A tryptophan on a β-strand is the landmark of this binding site, which extends across neighboring strands to a group of helices. The target is an HPr-rel-A system PqqD family protein from Burkholderiales, and the binder is a nanobody.

Target sequence: MQYAFNSSRFALRGWIGHGGVVYDDADSALYEVSESAFQLLSLLKDRVNHSPDQSGQTTAQTAAHLAGLLIGETPEDTDIALVSSVLDDLRTMGVVTCRSA

Starting nanobody: EVQLVESGGGLVQPGGSLTLSCAASGFTVSSYLMAWYRQAPGKKRELVAYITRSGITGYMDSVKGRFTISRDNAKNSVYLQMNSLRAEDTAVYYCAKMPLLDMVERHHTDSYWGQGTLVTVSS

The two are predicted to dock like this:
Amino acid sequence: MQYAFNSSRFALRGWIGHGGVVYDDADSALYEVSESAFQLLSLLKDRVNHSPDQSGQTTAQTAAHLAGLLIGETPEDTDIALVSSVLDDLRTMGVVTCRSA
Amino acid sequence: EVQLVESGGGLVQPGGSLTLSCAASGFTVSSYLMAWYRQAPGKKRELVAYITRSGITGYMDSVKGRFTISRDNAKNSVYLQMNSLRAEDTAVYYCAKMPLLDMVERHHTDSYWGQGTLVTVSS
């Protein structure tokens, strides 16, 4: 599963230490996001153009990889499960899209 | 029971000022993102301003510099100060409690809306 921020519909704005907001351009809905959720979404938004592979393939967008980036070390299974759960909720809302690897 | 009661709307001349109030009950306003929306006749409801849990504010471009959102935690209330009012600001204004997305605790609250207060800007 590779995840991306749905920038065609949603806008993300945040402030270090204060989390952020997500705005849905389609229906004017507004959500506050916690600091950790903001950091996750920021990683997804920034990674679209920073693939280490110039062929357009991305290996950086799996839940395990994102969990490692968030905590700065090898993630435990509980860290990966938490990030996966959050990504699934965001996918259900349409804030995040995903593709099979 | 969550309730949001807006007040302070009325008739005002262009260039005038008005303060809207939103009294909340059933929850603590500082625990949620609070927002003002407005809806003019025949138009979609649109976001006007918001205030985050930590007190950071945001505004739509057309009201920046004229409108100010604020919060009084002791009165459990949110305000919208509207200055330099224009005819295009005529609308029903709604106070809203918005959802939180959190990695530890899943987002859970639906948005809740007041019944609105009418602001008419006319000479």

Every structure and outcome here is a computed prediction, untested by experiment. Residues are numbered sequentially along each chain, without an antibody numbering scheme. Each step makes its swaps in the running best, initially the starting nanobody.

Problem: The binder's Leu33, in CDR1, rests against the target's Val21, Leu30, Tyr31 and Glu32. How does L33R fare?

Solution: It scores far below the start, and no reliable pose emerges. A long, charged side chain probably fits this largely nonpolar patch poorly, despite the nearby glutamate.

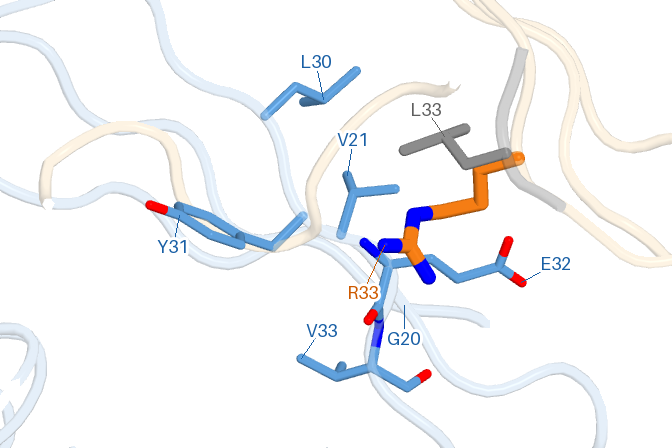
L33R overlaid on the earlier pose near target Val21, Leu30 and Glu32, with the old side chain gray, the new one orange and target residues blue. Here and below, any dashes link polar atoms that lie close in one sampled model; a bond that most other predictions lack is treated as absent in the text.

Problem: In CDR3, Leu101 touches target Tyr31, Val33 and Met93 and forms backbone hydrogen bonds with Glu32 and Ser34. What does L101I do?

Solution: The variant is predicted to bind better and becomes the running best. Ile101 keeps the backbone bonds and meets target Val33, Leu90 and Met93, while binder Met103 reaches target Leu40. Branching nearer the backbone may suit this hydrophobic spot between strand and helix.

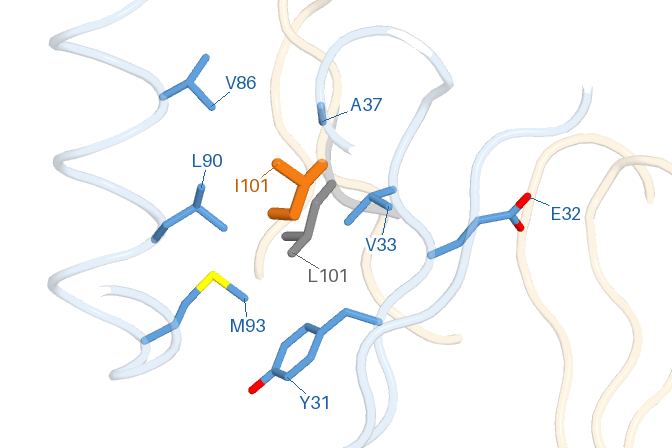
L101I among target Val33, Leu90 and Met93.

Problem: Tyr50 of CDR2 lies against target Trp15, Val21 and Leu30. How does Y50V compare?

Solution: The calculation strongly disfavors it and cannot place the binder with confidence. Valine is hydrophobic, but probably too short to cover the same surface as the ring.

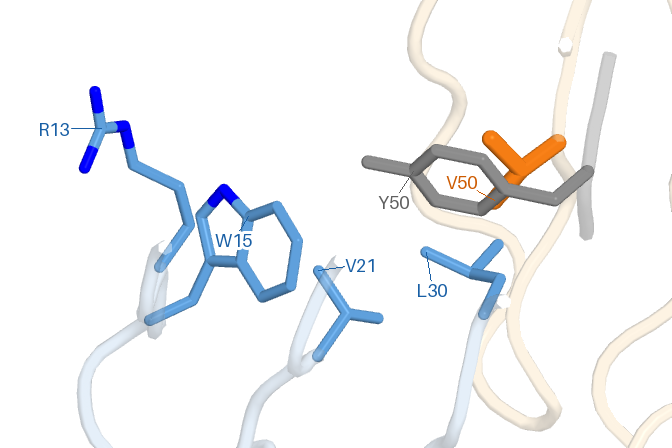
Y50V beside target Trp15, Val21 and Leu30.

Problem: CDR1's Tyr32 grazes target Glu32, and CDR3's Met103 contacts target Ser36, Ala37, Leu40, Val83 and Val86. What follows from Y32L with M103G?

Solution: The pair scores below the running best. Leu32 stays peripheral, Gly103 only skims the target, and binder Asp102 loses its hold on target Ser34. Removing the methionine side chain is the likelier cause, though neither swap is tested alone.

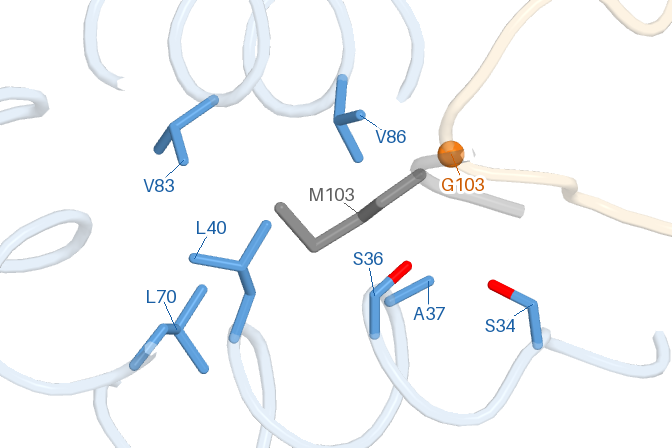
M103G near target Ser36, Leu40 and Val86.

Problem: Arg53 in CDR2 forms a salt bridge and a backbone hydrogen bond with target Glu32. What is the effect of R53F?

Solution: Predicted binding is worse. Phe53 still touches the glutamate and keeps the backbone bond, so the missing charge pair probably explains the drop.

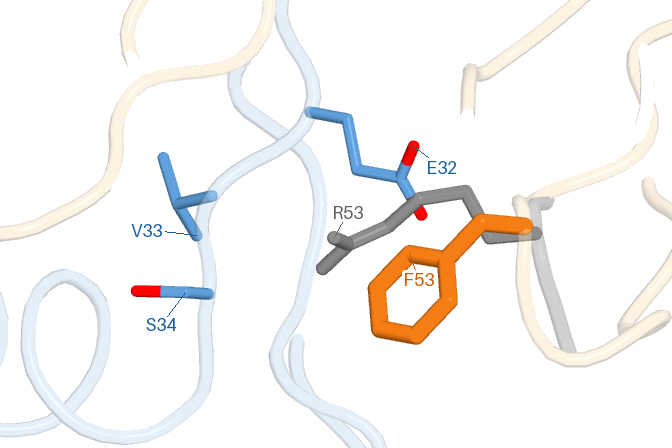
R53F next to target Glu32.

Problem: Y50D and R53Y replace the binder's ring at target Trp15, Val21 and Leu30 and its arginine at target Glu32. Where does this variant rank?

Solution: It falls far below the running best, with no dependable pose. Putting a charge against nonpolar residues and giving up a salt bridge could both contribute.

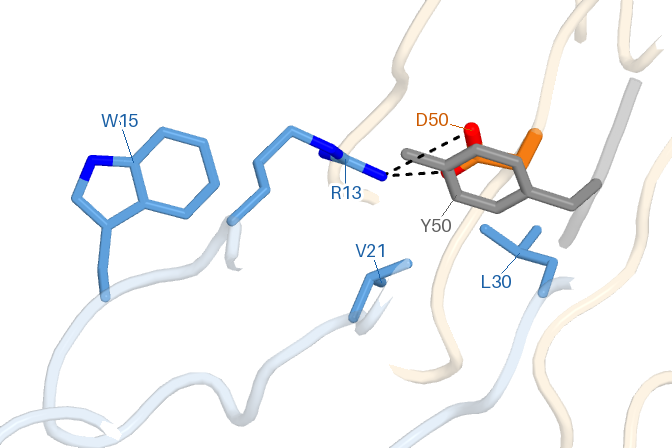
Y50D facing target Trp15, Val21 and Leu30.

Problem: Binder Leu33 and Tyr50 both touch target Val21 and Leu30. What happens with L33K and Y50M together?

Solution: The design is predicted to bind far worse, and its placement is uncertain. Lysine may clash with this nonpolar patch as arginine seems to, but its share cannot be separated from the loss of the ring.

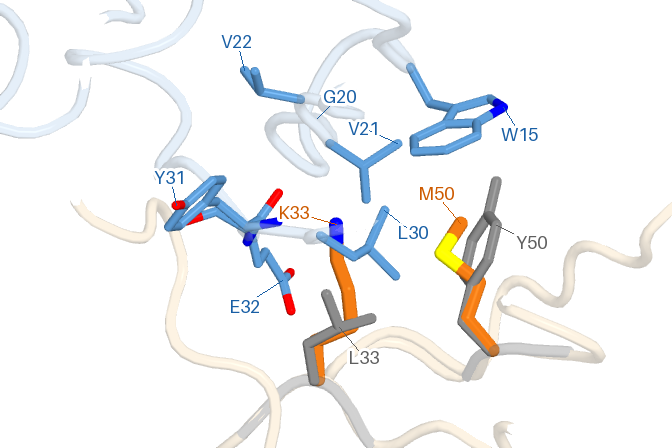
L33K and Y50M overlaid on the earlier pose near target Trp15, Val21 and Leu30.

Problem: In CDR2, Tyr50 spans target Trp15, Val21 and Leu30, and Ser54 hydrogen-bonds to target His18. How do Y50L and S54L fare?

Solution: This combination is disfavored. Leu50 reaches only target Leu30, and Leu54 touches His18 without a hydrogen bond. Reduced coverage of the strands is a plausible cause, although either swap could matter.

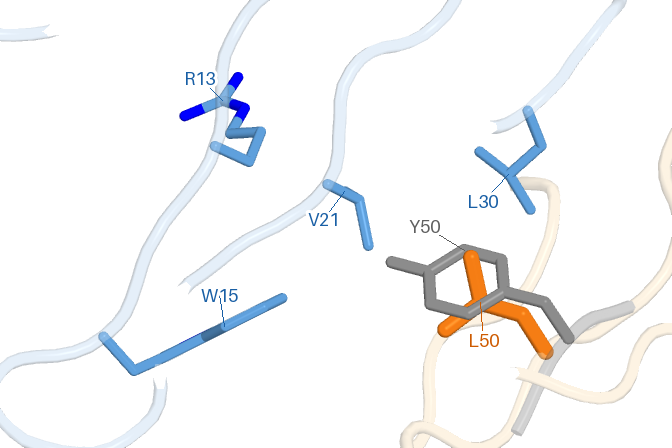
Y50L with target Trp15, Val21 and Leu30.

Problem: Binder Arg53 pairs with target Glu32, while Ile56, also in CDR2, leans on target Trp15 and His18. What comes of R53I with I56V?

Solution: The result scores far below the running best. Both new residues keep the same neighbors, but the salt bridge disappears and binder Leu33 loses target Tyr31. These changes resemble those of R53F and do not explain the larger drop.

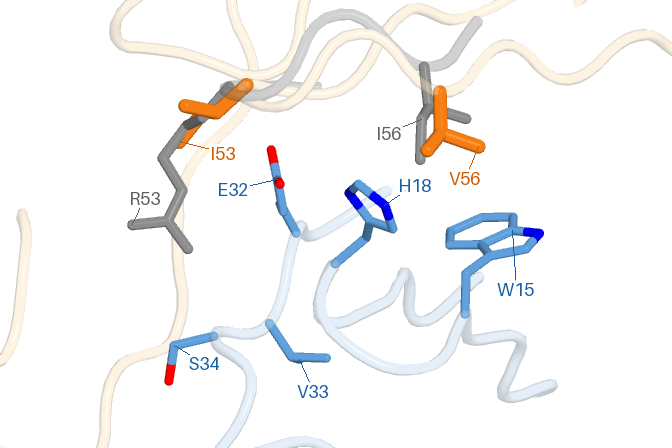
R53I and I56V near target Glu32, Trp15 and His18.

Problem: Binder Leu33 sits on the target's strands around Val21 and Leu30, and binder Met103 on its helices around Ala37 and Val86. How does L33D with M103D compare?

Solution: It is heavily disfavored, and no trustworthy complex is predicted. Each swap brings a carboxylate to a mostly nonpolar surface, where shedding water is probably costly.

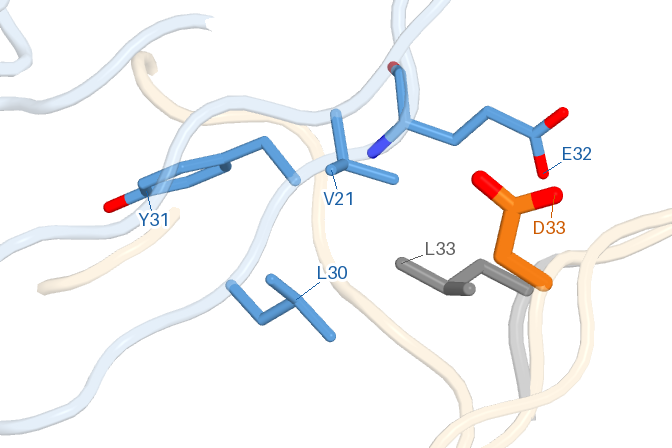
L33D overlaid on the earlier pose beside target Val21, Leu30 and Glu32.

Problem: Leu100 in CDR3 lies along target Glu32 and Val33. What does L100N do?

Solution: The swap is predicted to bind worse. Asn100 merely brushes Glu32, and binder Tyr50 loses contact with target Trp15. Leucine's nonpolar bulk may help seat the binder.

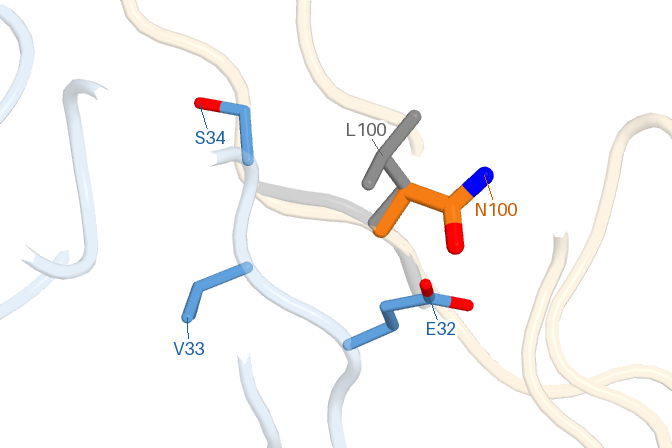
L100N alongside target Glu32, Val33 and Ser34.

Problem: Binder Leu33 contacts the target's strands at Val21 and Leu30, and binder Ile101 meets target Val33, Leu90 and Met93. What follows from L33N with I101T?

Solution: Predicted binding is far worse, and the pose is unresolved. Both hydrophobic contacts may suffer from the more polar side chains, in proportions this step cannot reveal.

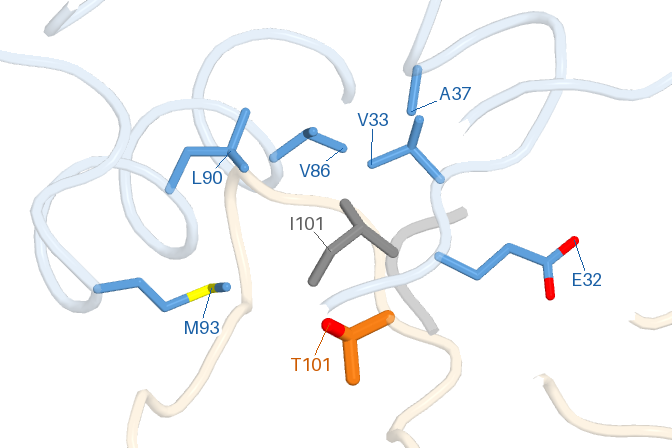
I101T overlaid on the earlier pose among target Val33, Leu90 and Met93.

Problem: Val104 in CDR3 has no consistent contact with the target. How does V104Y fare?

Solution: The calculation favors it, and it joins the running best. Tyr104 reaches Leu82 on a target helix, so the larger side chain probably adds buried surface at the edge of the interface.

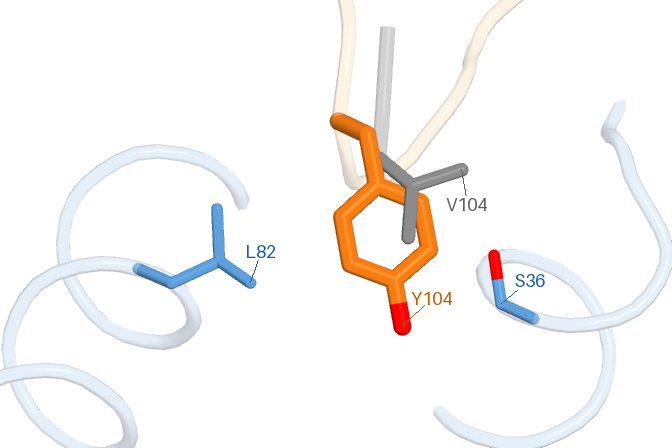
V104Y near target Ser36 and Leu82.

Problem: Binder Ser54 hydrogen-bonds to target His18, and binder Ile56 touches both His18 and Trp15. Where does S54Y with I56W rank?

Solution: It scores above the running best, and both swaps are carried forward. Tyr54 rests against His18, while Trp56 contacts Trp15 and hydrogen-bonds to His18. Binder Tyr37, Leu47 and Tyr50 gain hydrogen bonds to target Leu30, Ser28 and Arg13, respectively, although binder Thr52 and Arg53 give up some contact with Glu32. The rings may settle the binder differently, but this step alone credits neither.

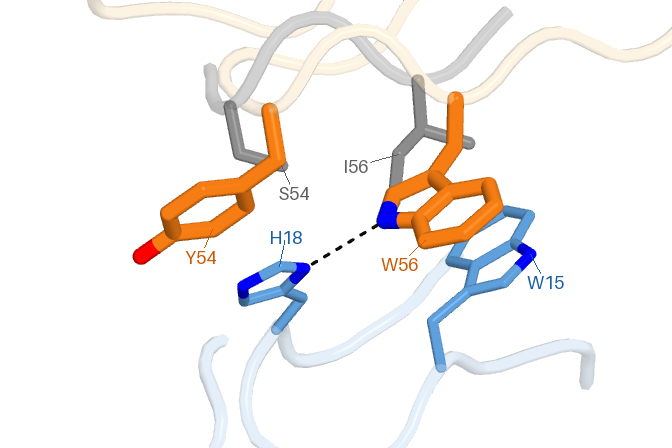
S54Y and I56W beside target Trp15 and His18.

Problem: Binder Tyr54 touches target His18. In CDR3, Arg106 hydrogen-bonds to target Ser85, contacts Val86 and forms a salt bridge with Asp89. What happens with Y54Q and R106W?

Solution: The pair is predicted to bind worse. Gln54 still meets His18, and Trp106 lies against target Asp89, Leu90 and Met93 without arginine's polar bonds. The new hydrogen bonds from binder Tyr37, Leu47 and Trp56 also vanish. Either swap could be responsible.

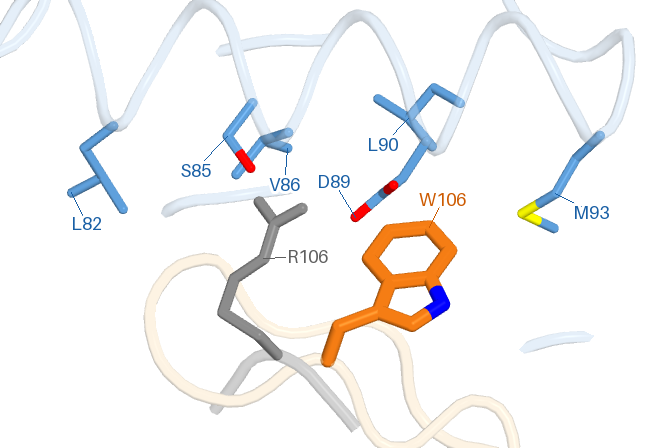
R106W near target Ser85, Asp89 and Met93.

Problem: His108 of CDR3 makes no lasting target contact. What is the effect of H108K?

Solution: It scores about level with the running best and is not kept. Lys108 also stays clear of the target, which probably explains the indifference.

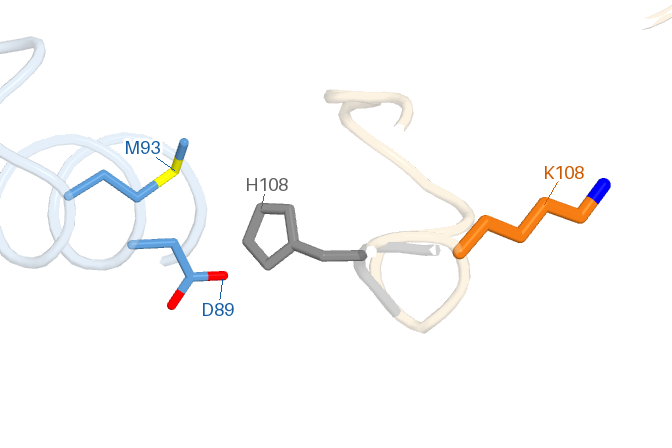
H108K with target Asp89 and Met93.

Problem: Binder Trp56 contacts target Trp15 and hydrogen-bonds to His18. How does W56D compare?

Solution: Predicted binding is essentially unchanged, and Trp56 stays. Asp56 touches both target residues and also hydrogen-bonds to His18, suggesting that a large ring is dispensable here.

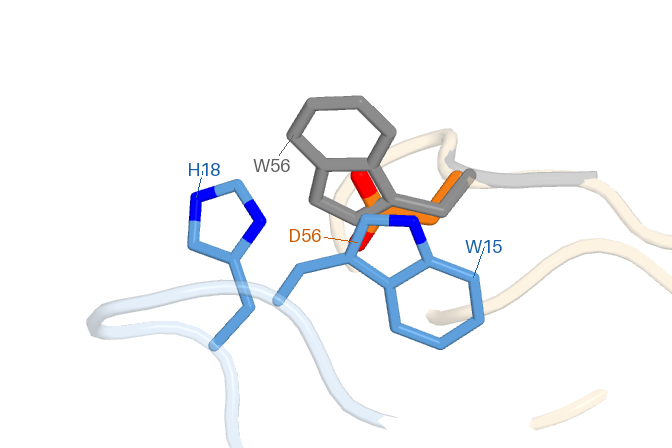
W56D next to target Trp15 and His18.

Problem: Binder Tyr54 lies against target His18. What does Y54S, a return to the starting residue, do?

Solution: It is disfavored, so Tyr54 stays. Ser54 regains its hydrogen bond to His18, but binder Trp56 loses its own, and the added framework bonds from Tyr37 and Leu47 disappear. This isolates a contribution from tyrosine, which may support the surrounding arrangement.

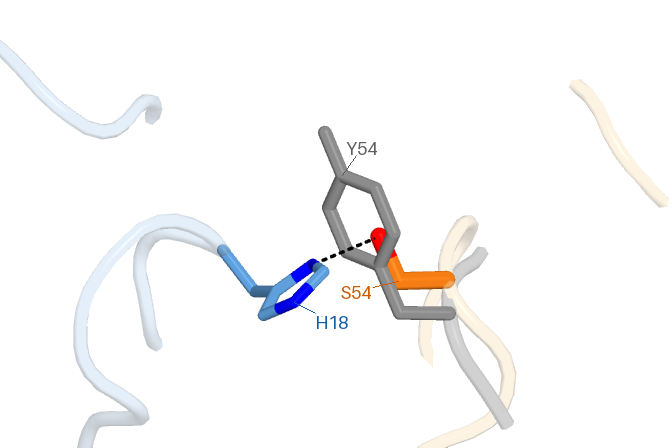
Y54S beside target His18.

The best design overall carries S54Y, I56W, L101I and V104Y. It scores far above the start and has a confidently predicted interface.

Final sequence: EVQLVESGGGLVQPGGSLTLSCAASGFTVSSYLMAWYRQAPGKKRELVAYITRYGWTGYMDSVKGRFTISRDNAKNSVYLQMNSLRAEDTAVYYCAKMPLIDMYERHHTDSYWGQGTLVTVSS

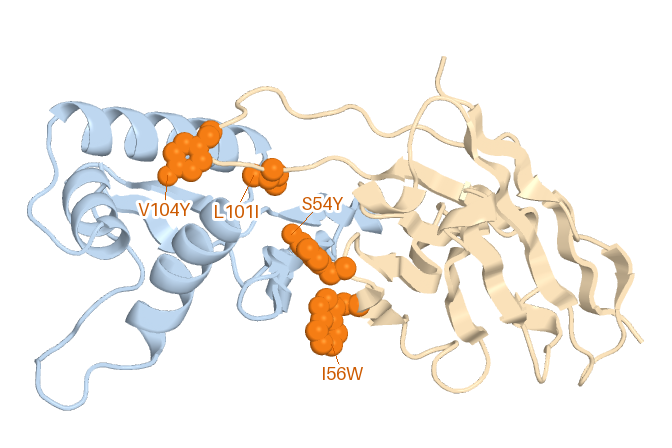
The final complex, with the target pale blue, the binder pale orange and the side chains that differ from the start as orange spheres.

On the target's strands, the predictions favor nonpolar cover for Val21 and Leu30, supplied by binder Leu33 and by Tyr50, whose ring also reaches target Trp15. Nearby, they favor arginine at binder position 53 to pair with target Glu32, and tyrosine at 54 against target His18. Binder position 56 accepts either tryptophan or aspartate, both modelled as hydrogen-bonding to that histidine.

In CDR3, the favored design pairs its backbone with target Glu32 and Ser34 and presents hydrophobic side chains: Leu100 along the strand, Ile101 between strand and helix, and Met103 and Tyr104 against the helices. Binder Arg106 adds a salt bridge to target Asp89, though the evidence for positions 103 and 106 comes only from paired swaps.

The calculations argue against charge at binder position 33, a small side chain at 50 and the loss of Arg53. Every variant that makes position 33, 100, 101 or 103 polar is also disfavored, whether that swap comes alone or with another.